# Nanobody design against ribosomal protein bS6

The site on bS6, a protein of the bacterial small ribosomal subunit, is a β-sheet face where hydrophobic side chains lie beside charged ones. A binder has to cover the oily surface without burying those charges unpaired. All structures and binding outcomes here come from a prediction model, not from measurement.

Target sequence: MKKYEALFIIEPDAASERFDKVKNEITDNIERVQGVVSECEELGQRELCYAIRHHKEGFYYLVKFTIEPNEINKVRDRYELSKDILRFLITSVE

Starting nanobody: EVQLVESGGGLVQPGGSLRLSCAASGRTSSIGVMAWFRQAPGQEREFVAGIHRELGLALYADSVRGRFTNSRDNSKNTLYLQMNSLRAEDTAVYYCAAGPYRGVSGLSRPEEYDYWGQGTLVTVSS

Folding the sequences together gives this model.
């Protein structure tokens, strides 16, 4: 098990209209591969440095979790398919 | 191997605006994050704003959120800080910094940055 931090930029309409669903999807994808979410933080809506899929704003959501390192690519693959997540950045934390 | 040059500092009245620039040169492919820090006399350096160089993910200190905006040019080698609604408390030397991305918690730590500019002075005074 290794510690990771993931920063998500969530599409604004998804954040305002179905945020609980998006948060549950994020958590479920980690737990599906036996990961454990230890901390979540809503950093709020922020102006983006440049437009992503025509959005000039996004909702920043920070998740700290532990997972076996060999499962991290499966988690990345699931998030790349989401239409509600504009960007994400997963970094190991030691 | 990476050099950072800041510009755009100056004297401005409260409520005014300034735009700072930081040009990176050299082996910039090693840069994961570019950031602005500031230091007022007698204070430690304070994180202002950071941006993930490739993805453009921007984060701000709470004290400047809503007033300051990071951006970068198409080459991703020049970082801009647009500072609006300036206050006397924003008076400081502003430093550009660059280094690897080590998560959100690492953005505010000066020791996580390998390269620093010389600084540009911003004075907010009537």
């Amino acid at each position: 098990m290794k510690k990771y931090e993931a920063l998500f930029i969530i599409e604004p309409d998804a954040a305002s209209e179905r945020f609980d669903k998006v948060k549950n999807e994020i958590t479920d994808n980690i737990e599906r591969v036996q990961g454990v979410v230890s901390e979540c933080e809503e950093l709020g809506q922020r102006e983006l440095c440049y437009a992503i899929r025509h959005h000039k704003e996004g909702f920043y959501y920070l998740v700290k979790f532990t997972i076996e390192p060999n499962e991290i690519n499966k988690v990345r693959d699931r998030y790349e398919l989401s239409k509600d997540i504009l960007r994400f950045l997963i970094t190991s934390v030691e | 191997e990476v050099q950072l040059v800041e510009s755009g500092g100056g004297l401005v009245q409260p409520g005014g605006s300034l735009r700072l620039s930081c040009a990176a040169s050299g082996r910039t492919s090693s840069i994961g994050v570019m950031a602005w820090f500031r230091q007022a006399p007698g204070q430690e350096r304070e994180f202002v704003a950071g941006i993930h160089r490739e993805l453009g993910l921007a984060l701000y200190a709470d004290s400047v959120r809503g007033r300051f905006t990071n951006s970068r040019d198409n080459s991703k080698n020049t970082l801009y800080l647009q500072m609006n609604s300036l206050r006397a408390e924003d008076t400081a030397v502003y430093y550009c910094a660059a280094g690897p991305y080590r998560g959100v918690s690492g953005l505010s730590r000066p020791e996580e940055y390998d390269y620093w500019g010389q600084g540009t002075l911003v004075t907010v005074s009537s």

Numbering runs sequentially along each chain rather than following an antibody scheme. The target's L7, I9, L43, Y60, L62 and L89 form the hydrophobic surface, with E5, R46, E47 and R87 among them. The nanobody starts with CDR2 against the target's I9, R46, Y50, Y60 and L89, and CDR3 against E5, L7, L62, L89 and T91. Each variant is compared with the parent sequence, the best design up to that point. All mutations are in the binder.

## 1. V104->M, S105->Y

In CDR3, V104 packs against the target's L7 and L62 and hydrogen bonds through its backbone to E5, which S105 only grazes. Given these mutations, the variant is expected to fall short of the parent sequence in binding. It has no reliable pose. Both replacements are larger and may crowd this part of the sheet.

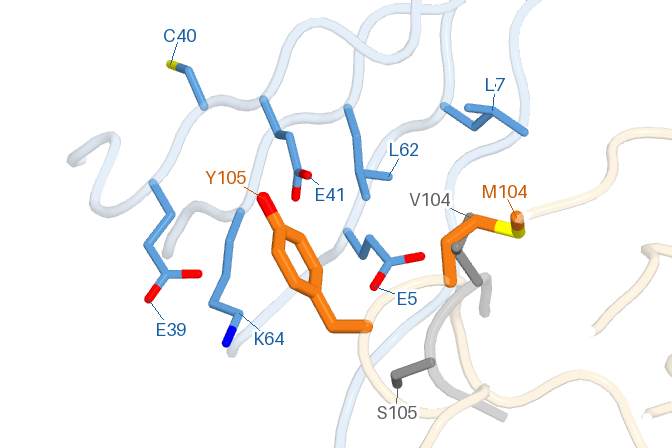
V104->M and S105->Y near target E5, L7 and L62, with old side chains gray, new ones orange and target residues blue. Throughout, dashed lines are the polar contacts of just the one model drawn; only those that persist from model to model count as bonds in the text.

## 2. A58->R, L59->I, G103->N

In CDR2, A58 brushes the target's Y60, while L59 rests on R46 and Y60. G103, in CDR3, lightly touches the target's E5 and T91. The predicted outcome is a loss of binding. No dependable pose emerges, so the contacts cannot show which mutation is responsible.

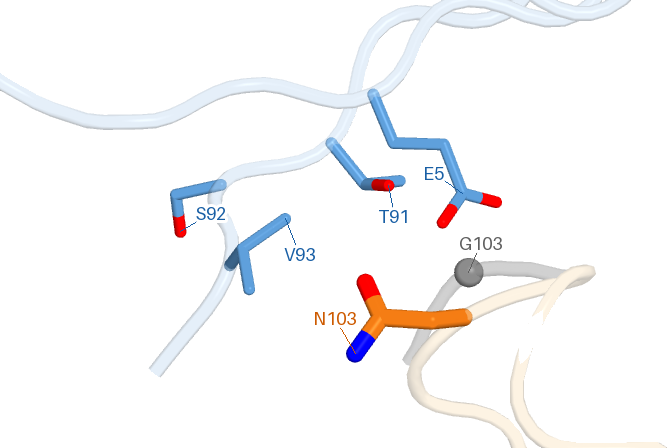
G103->N beside target E5, T91 and V93.

## 3. V33->A, A58->R, G103->N

V33, in CDR1, has no stable target contact; A58 and G103 skim the target's Y60 and its E5 and T91, respectively. If these mutations are introduced, binding is predicted to weaken. The placement is again uncertain. This variant shares A58->R and G103->N with the previous one, but neither is isolated.

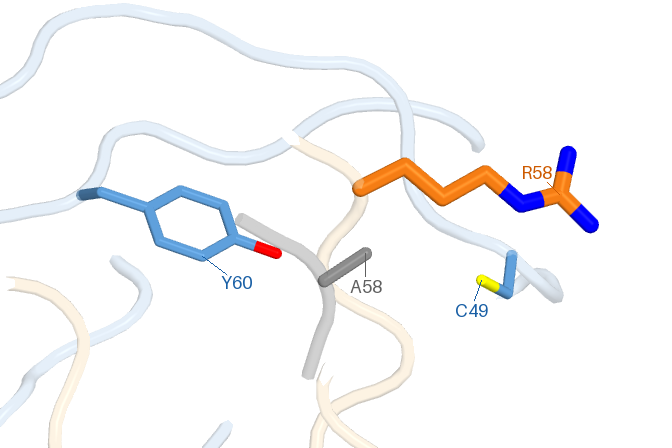
A58->R near target C49 and Y60.

## 4. H52->Q, G103->N, L107->I

H52, in CDR2, packs on the target's L89. In CDR3, G103 grazes E5 and T91 on the target, and L107 makes no lasting contact. Given these mutations, the variant is expected to surpass the parent sequence in binding, and it becomes the new parent.

The new residues touch little: Q52 brushes the target's L89, N103 brushes E5 and V93, and I107 stays clear. The pose shifts, however. Binder L55 now packs on the target's L7 and I9, and its backbone hydrogen bond moves from Y50 to Y60. Binder L57 loses its packing on I9, and L59 on Y60. Better burial of L55 plausibly explains the gain, though no single mutation can be credited.

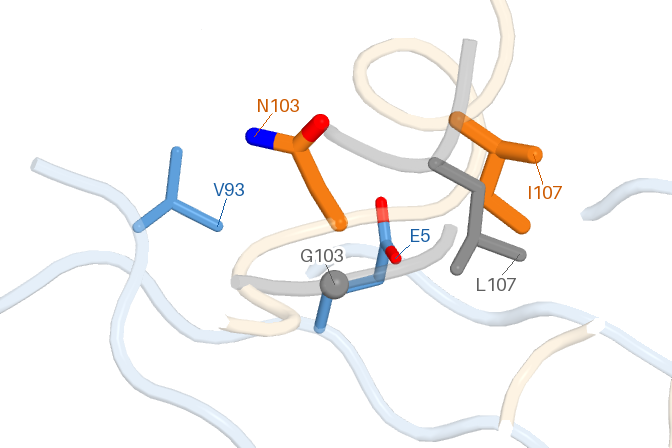
G103->N and L107->I, with target E5 and V93.

## 5. G56->L, L57->V

In CDR2, G56 lightly touches the target's C49 and Y60, and L57 lies on L7, L43 and Y60. The predicted outcome is a large loss of binding, with no settled pose. Glycine may allow a turn that larger residues strain, and valine may be too short to cover leucine's patch.

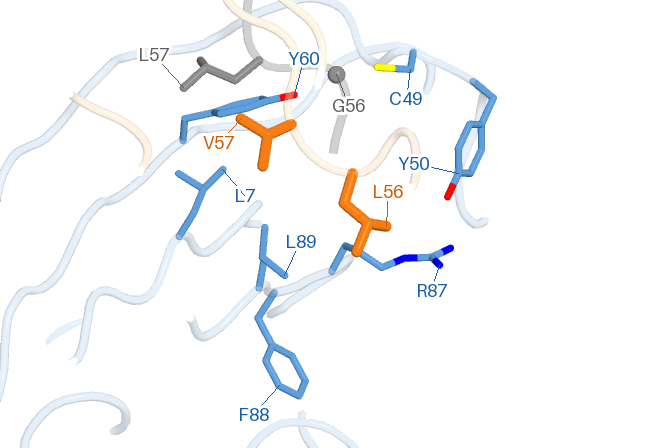
G56->L and L57->V near target L7, C49 and Y60.

## 6. L59->I, N103->G

L59 now only grazes the target's R46, and N103 grazes E5 and V93. If both mutations are introduced, binding is predicted to improve, so this variant becomes the parent sequence.

I59 has no stable contact, and the restored G103 skims the target's E5, T91 and V93. Hydrogen bonds from binder Y101 to target E5 and from the binder's R102 backbone to target T91 disappear. The contacts do not explain the gain.

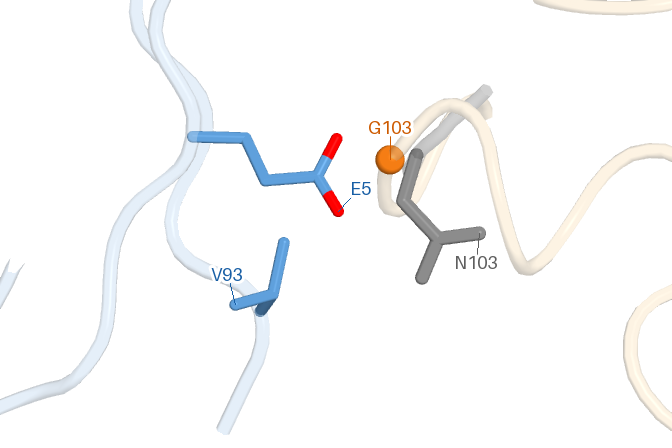
N103->G beside target E5 and V93.

## 7. L55->F, Y101->M, S105->N

L55 nestles among the target's L7, I9, R87, F88 and L89, with its backbone bonded to Y60. In CDR3, Y101 covers the target's L89 and T91, and S105 brushes E5. Given these mutations, the variant is expected to fall far short of the parent sequence in binding. No credible pose remains. A rigid ring may fit poorly in leucine's place, while methionine gives up tyrosine's flat face.

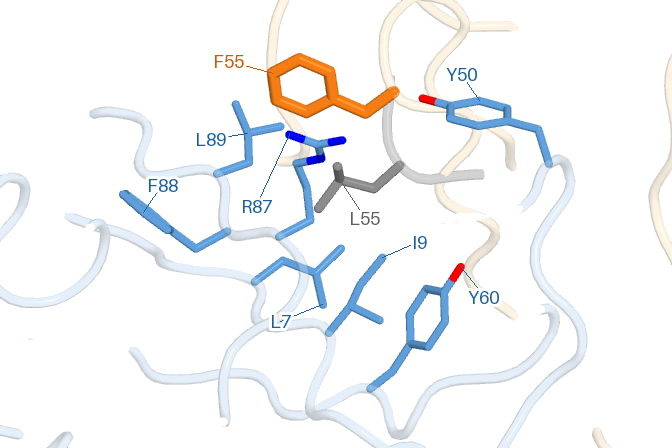
L55->F among target L7, I9, R87 and L89.

## 8. L55->S, V104->P, S105->V

L55 fills the target's pocket around L7, I9 and L89. V104 packs on the target's L62 and bonds through its backbone to E5, which S105 grazes. The predicted outcome is a severe loss of binding, without a reliable pose. Serine offers little hydrophobic surface and proline has no backbone NH to donate, so both loops may lose their hold.

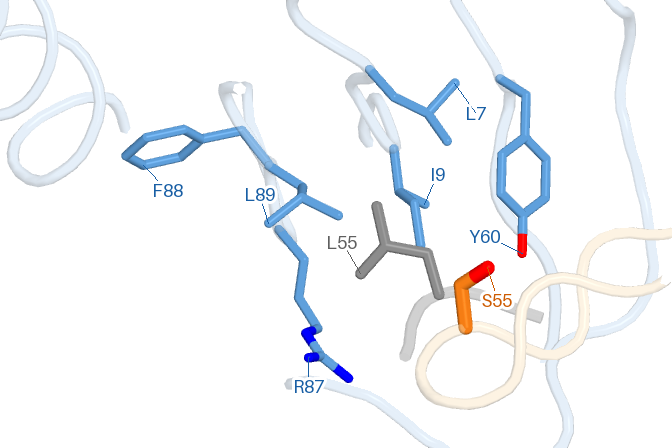
L55->S overlaid on the parent's pose, near target L7, I9 and L89.

## 9. L55->P, G103->N

L55 combines pocket packing with a backbone hydrogen bond to the target's Y60, while G103 skims E5, T91 and V93. If these mutations are introduced, binding is predicted to weaken sharply. The pose is unresolved. Since an earlier parent carries N103, proline is the likelier cause: it restricts the backbone and lacks leucine's reach.

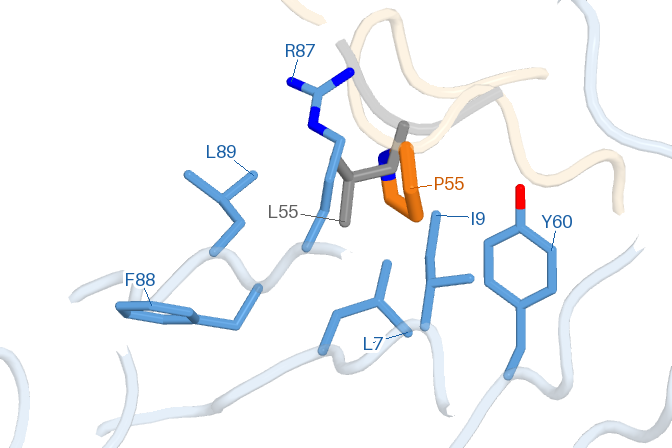
L55->P overlaid on the parent's pose, near target I9, Y60 and L89.

## 10. L57->F, Y101->W

L57 rests on the target's L7, L43 and Y60, and Y101 on L89 and T91. Given these mutations, the variant is expected to bind far less well than the parent sequence.

F57 keeps the target's L7 and Y60, leaves L43, and reaches I9, R87, F88 and L89. W101 retains tyrosine's packing and hydrogen bonds to the target's T91, while binder S105 gains a bond to E5. Binder L55, however, loses the target's L7 and F88. F57 appears to compete for L55's pocket, a cost the added bonds may not repay.

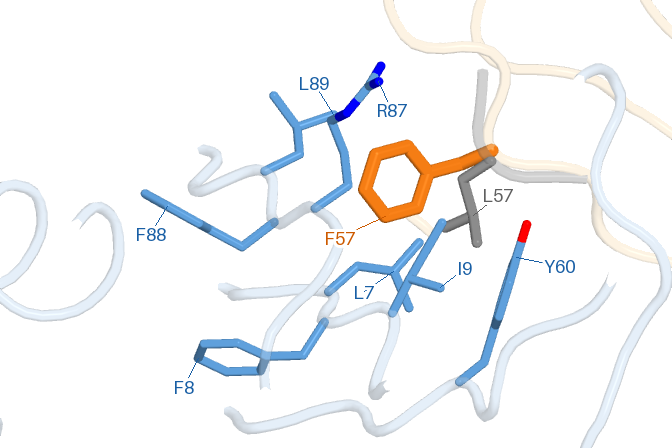
L57->F near target L7, I9, Y60 and L89, with the parent overlaid on the variant's pose.

## 11. L55->Y, L57->Y

These leucines cover adjoining target patches, L55 around I9 and L89, and L57 around L43 and Y60; both touch L7. The predicted outcome is a large loss of binding. No trustworthy pose is found. The tyrosines may crowd each other and bring hydroxyls onto a surface better suited to hydrocarbon.

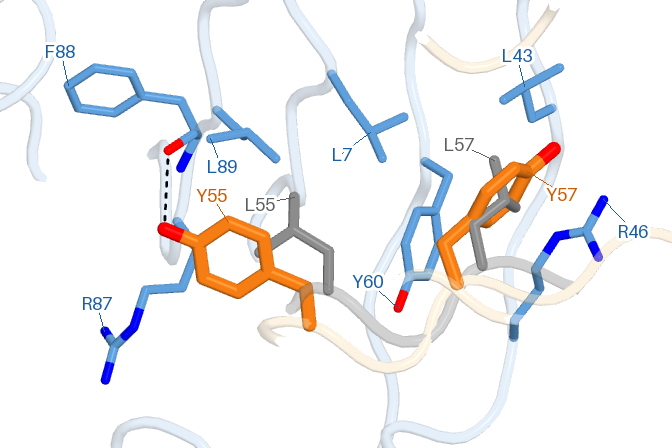
L55->Y and L57->Y near target L7, L43, Y60 and L89.

## 12. L55->F, R102->L

L55 sits in the target's pocket by L7, I9 and L89, while R102, in CDR3, only brushes T91 and V93. If these mutations are introduced, binding is predicted to drop steeply. The placement is uncertain. Suspicion falls on F55, which also appears in variant 7, although R102 could support its own loop.

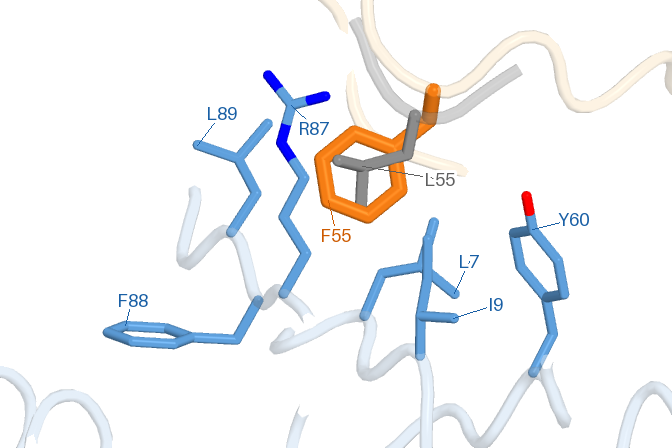
L55->F near target L7, I9, F88 and L89.

## 13. E54->Y, G56->L, Y101->L

In CDR2, E54 forms a salt bridge with the target's R87, and G56 grazes Y60. Y101 lies over the target's L89 and T91. Given these mutations, the variant is expected to fall well below the parent sequence in binding, and it has no dependable pose. Losing the charge pair, stiffening the turn and removing the ring at 101 could each contribute.

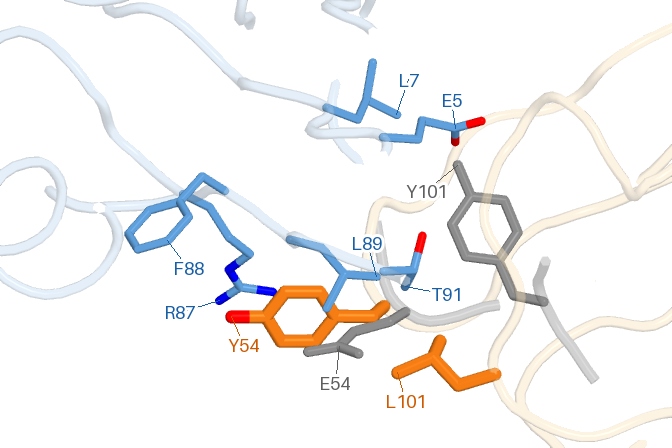
E54->Y and Y101->L near target R87, L89 and T91.

## 14. L55->F, G103->R

L55 occupies the pocket between the target's L7, I9 and L89, and G103 lightly touches E5, T91 and V93. The predicted outcome is a heavy loss of binding, with no clear pose. Arginine could in principle pair with the target's E5, but F55 recurring with different partners suggests that the pocket suits the ring poorly.

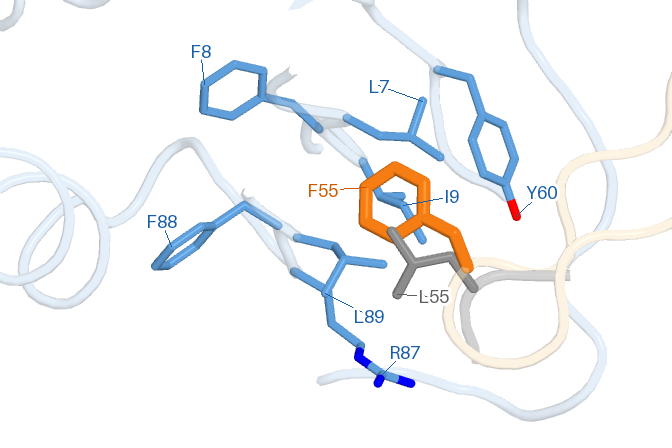
L55->F overlaid on the parent's pose, near target L7, I9 and L89.

## 15. A58->R

A58 now hydrogen bonds through its backbone to the target's R46. If this mutation is introduced alone, binding is predicted to improve, and the variant becomes the parent sequence.

R58 keeps that bond and adds one from its side chain to the backbone of the target's E47. Binder E54 gains packing on the target's L89, and binder L57 on R46. Arginine's long hydrogen bond donor probably secures the edge of the site. Variants 2 and 3 carry the same mutation, but with other changes and before the pose shift, so its value seems to depend on context.

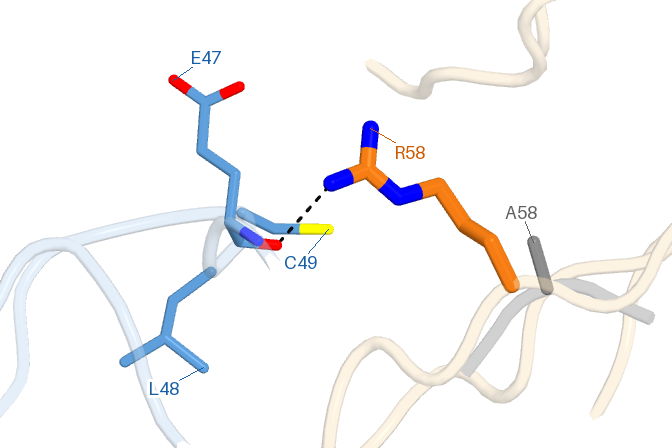
A58->R beside target E47, L48 and C49.

## 16. V33->A

V33, in CDR1, makes no stable contact with the target. Given this mutation, the variant is expected to roughly equal the parent sequence in binding, and the parent is kept. A33 also stays clear, although binder E54 loses its packing on the target's L89. Position 33 probably lies too far from the surface for this trim to matter.

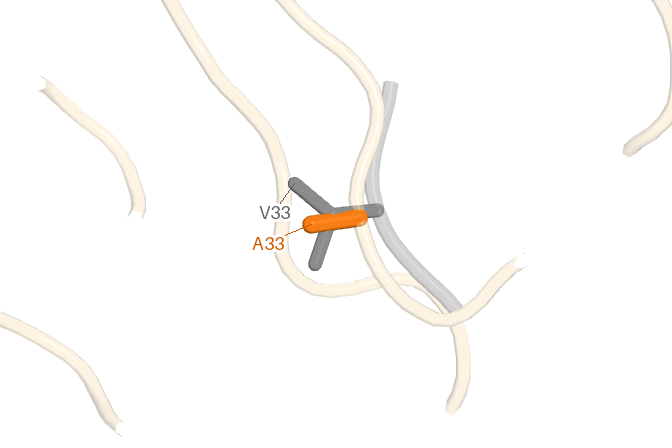
V33->A, with no target residue close enough to draw.

## 17. L55->I, G56->Y, I59->E

L55 packs on the target's L7, I9, R87, F88 and L89. G56 grazes the target's C49 and Y60, and I59 grazes R46. The predicted outcome is a large loss of binding.

The pose shifts. Y56 spreads over the target's I9, L48, Y50, I52 and R87, with backbone bonds to C49 and Y60, and E59 forms a salt bridge with R46. Binder I51 reaches the target's C49, and R58 trades its R46 bond for packing and backbone pairing with E47. Yet I55 retains only the target's L7 and Y60, while binder L57 leaves L7 and L43. The new peripheral contacts apparently cannot replace the central leucine packing.

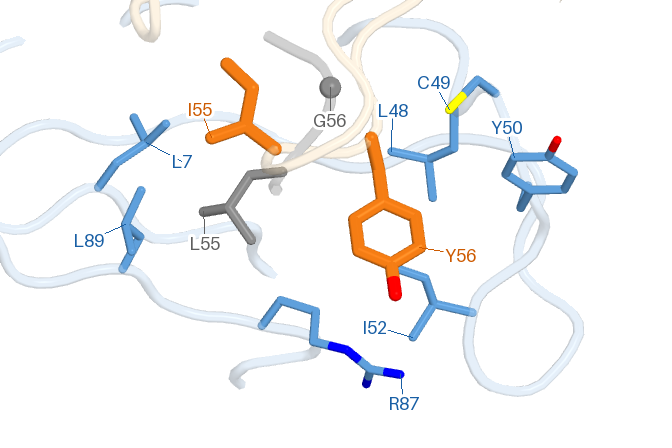
L55->I and G56->Y near target L7, C49, Y50 and R87.

## The resulting design

The best design is variant 15, which carries H52->Q, A58->R, L59->I and L107->I. It is predicted to bind far better than the starting nanobody, with moderate confidence in the modelled interface.

Final sequence: EVQLVESGGGLVQPGGSLRLSCAASGRTSSIGVMAWFRQAPGQEREFVAGIQRELGLRIYADSVRGRFTNSRDNSKNTLYLQMNSLRAEDTAVYYCAAGPYRGVSGISRPEEYDYWGQGTLVTVSS

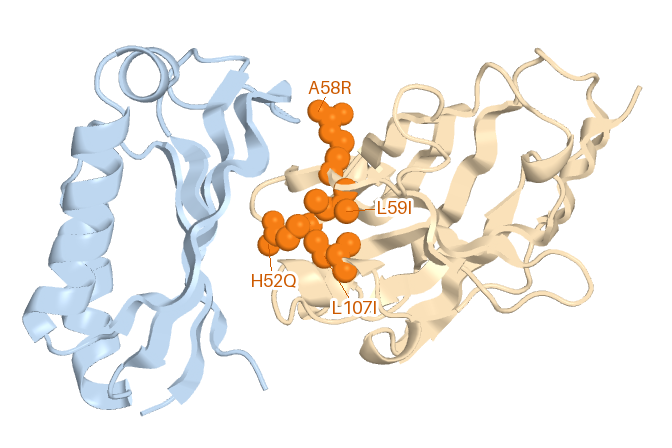
The final complex, with the target pale blue, the binder pale orange and side chains that differ from the start as orange spheres.

## What this target wants from a binder

The predictions favor a pair of CDR2 leucines on the hydrophobic sheet. Binder L55 fills the pocket formed by the target's L7, I9, R87, F88 and L89 and bonds through its backbone to Y60. Binder L57 covers the target's L7, L43, R46 and Y60, with a flexible glycine between the two leucines. In CDR3, the predictions favor tyrosine at 101 over the target's L89 and T91, and a compact valine at 104 against L7 and L62, its backbone free to bond to E5.

Polar groups suit the rim. Binder E54 meets the target's R87, through a backbone hydrogen bond in the final model, and R58 bonds to R46 and the E47 backbone.

The predictions argue against aromatic, small polar or proline residues at 55, bulk at 56, and rings or a shorter side chain at 57. These were tried only in combination, so the individual costs are inferred. Above all, they disfavor gaining contacts at the expense of the leucines' fit.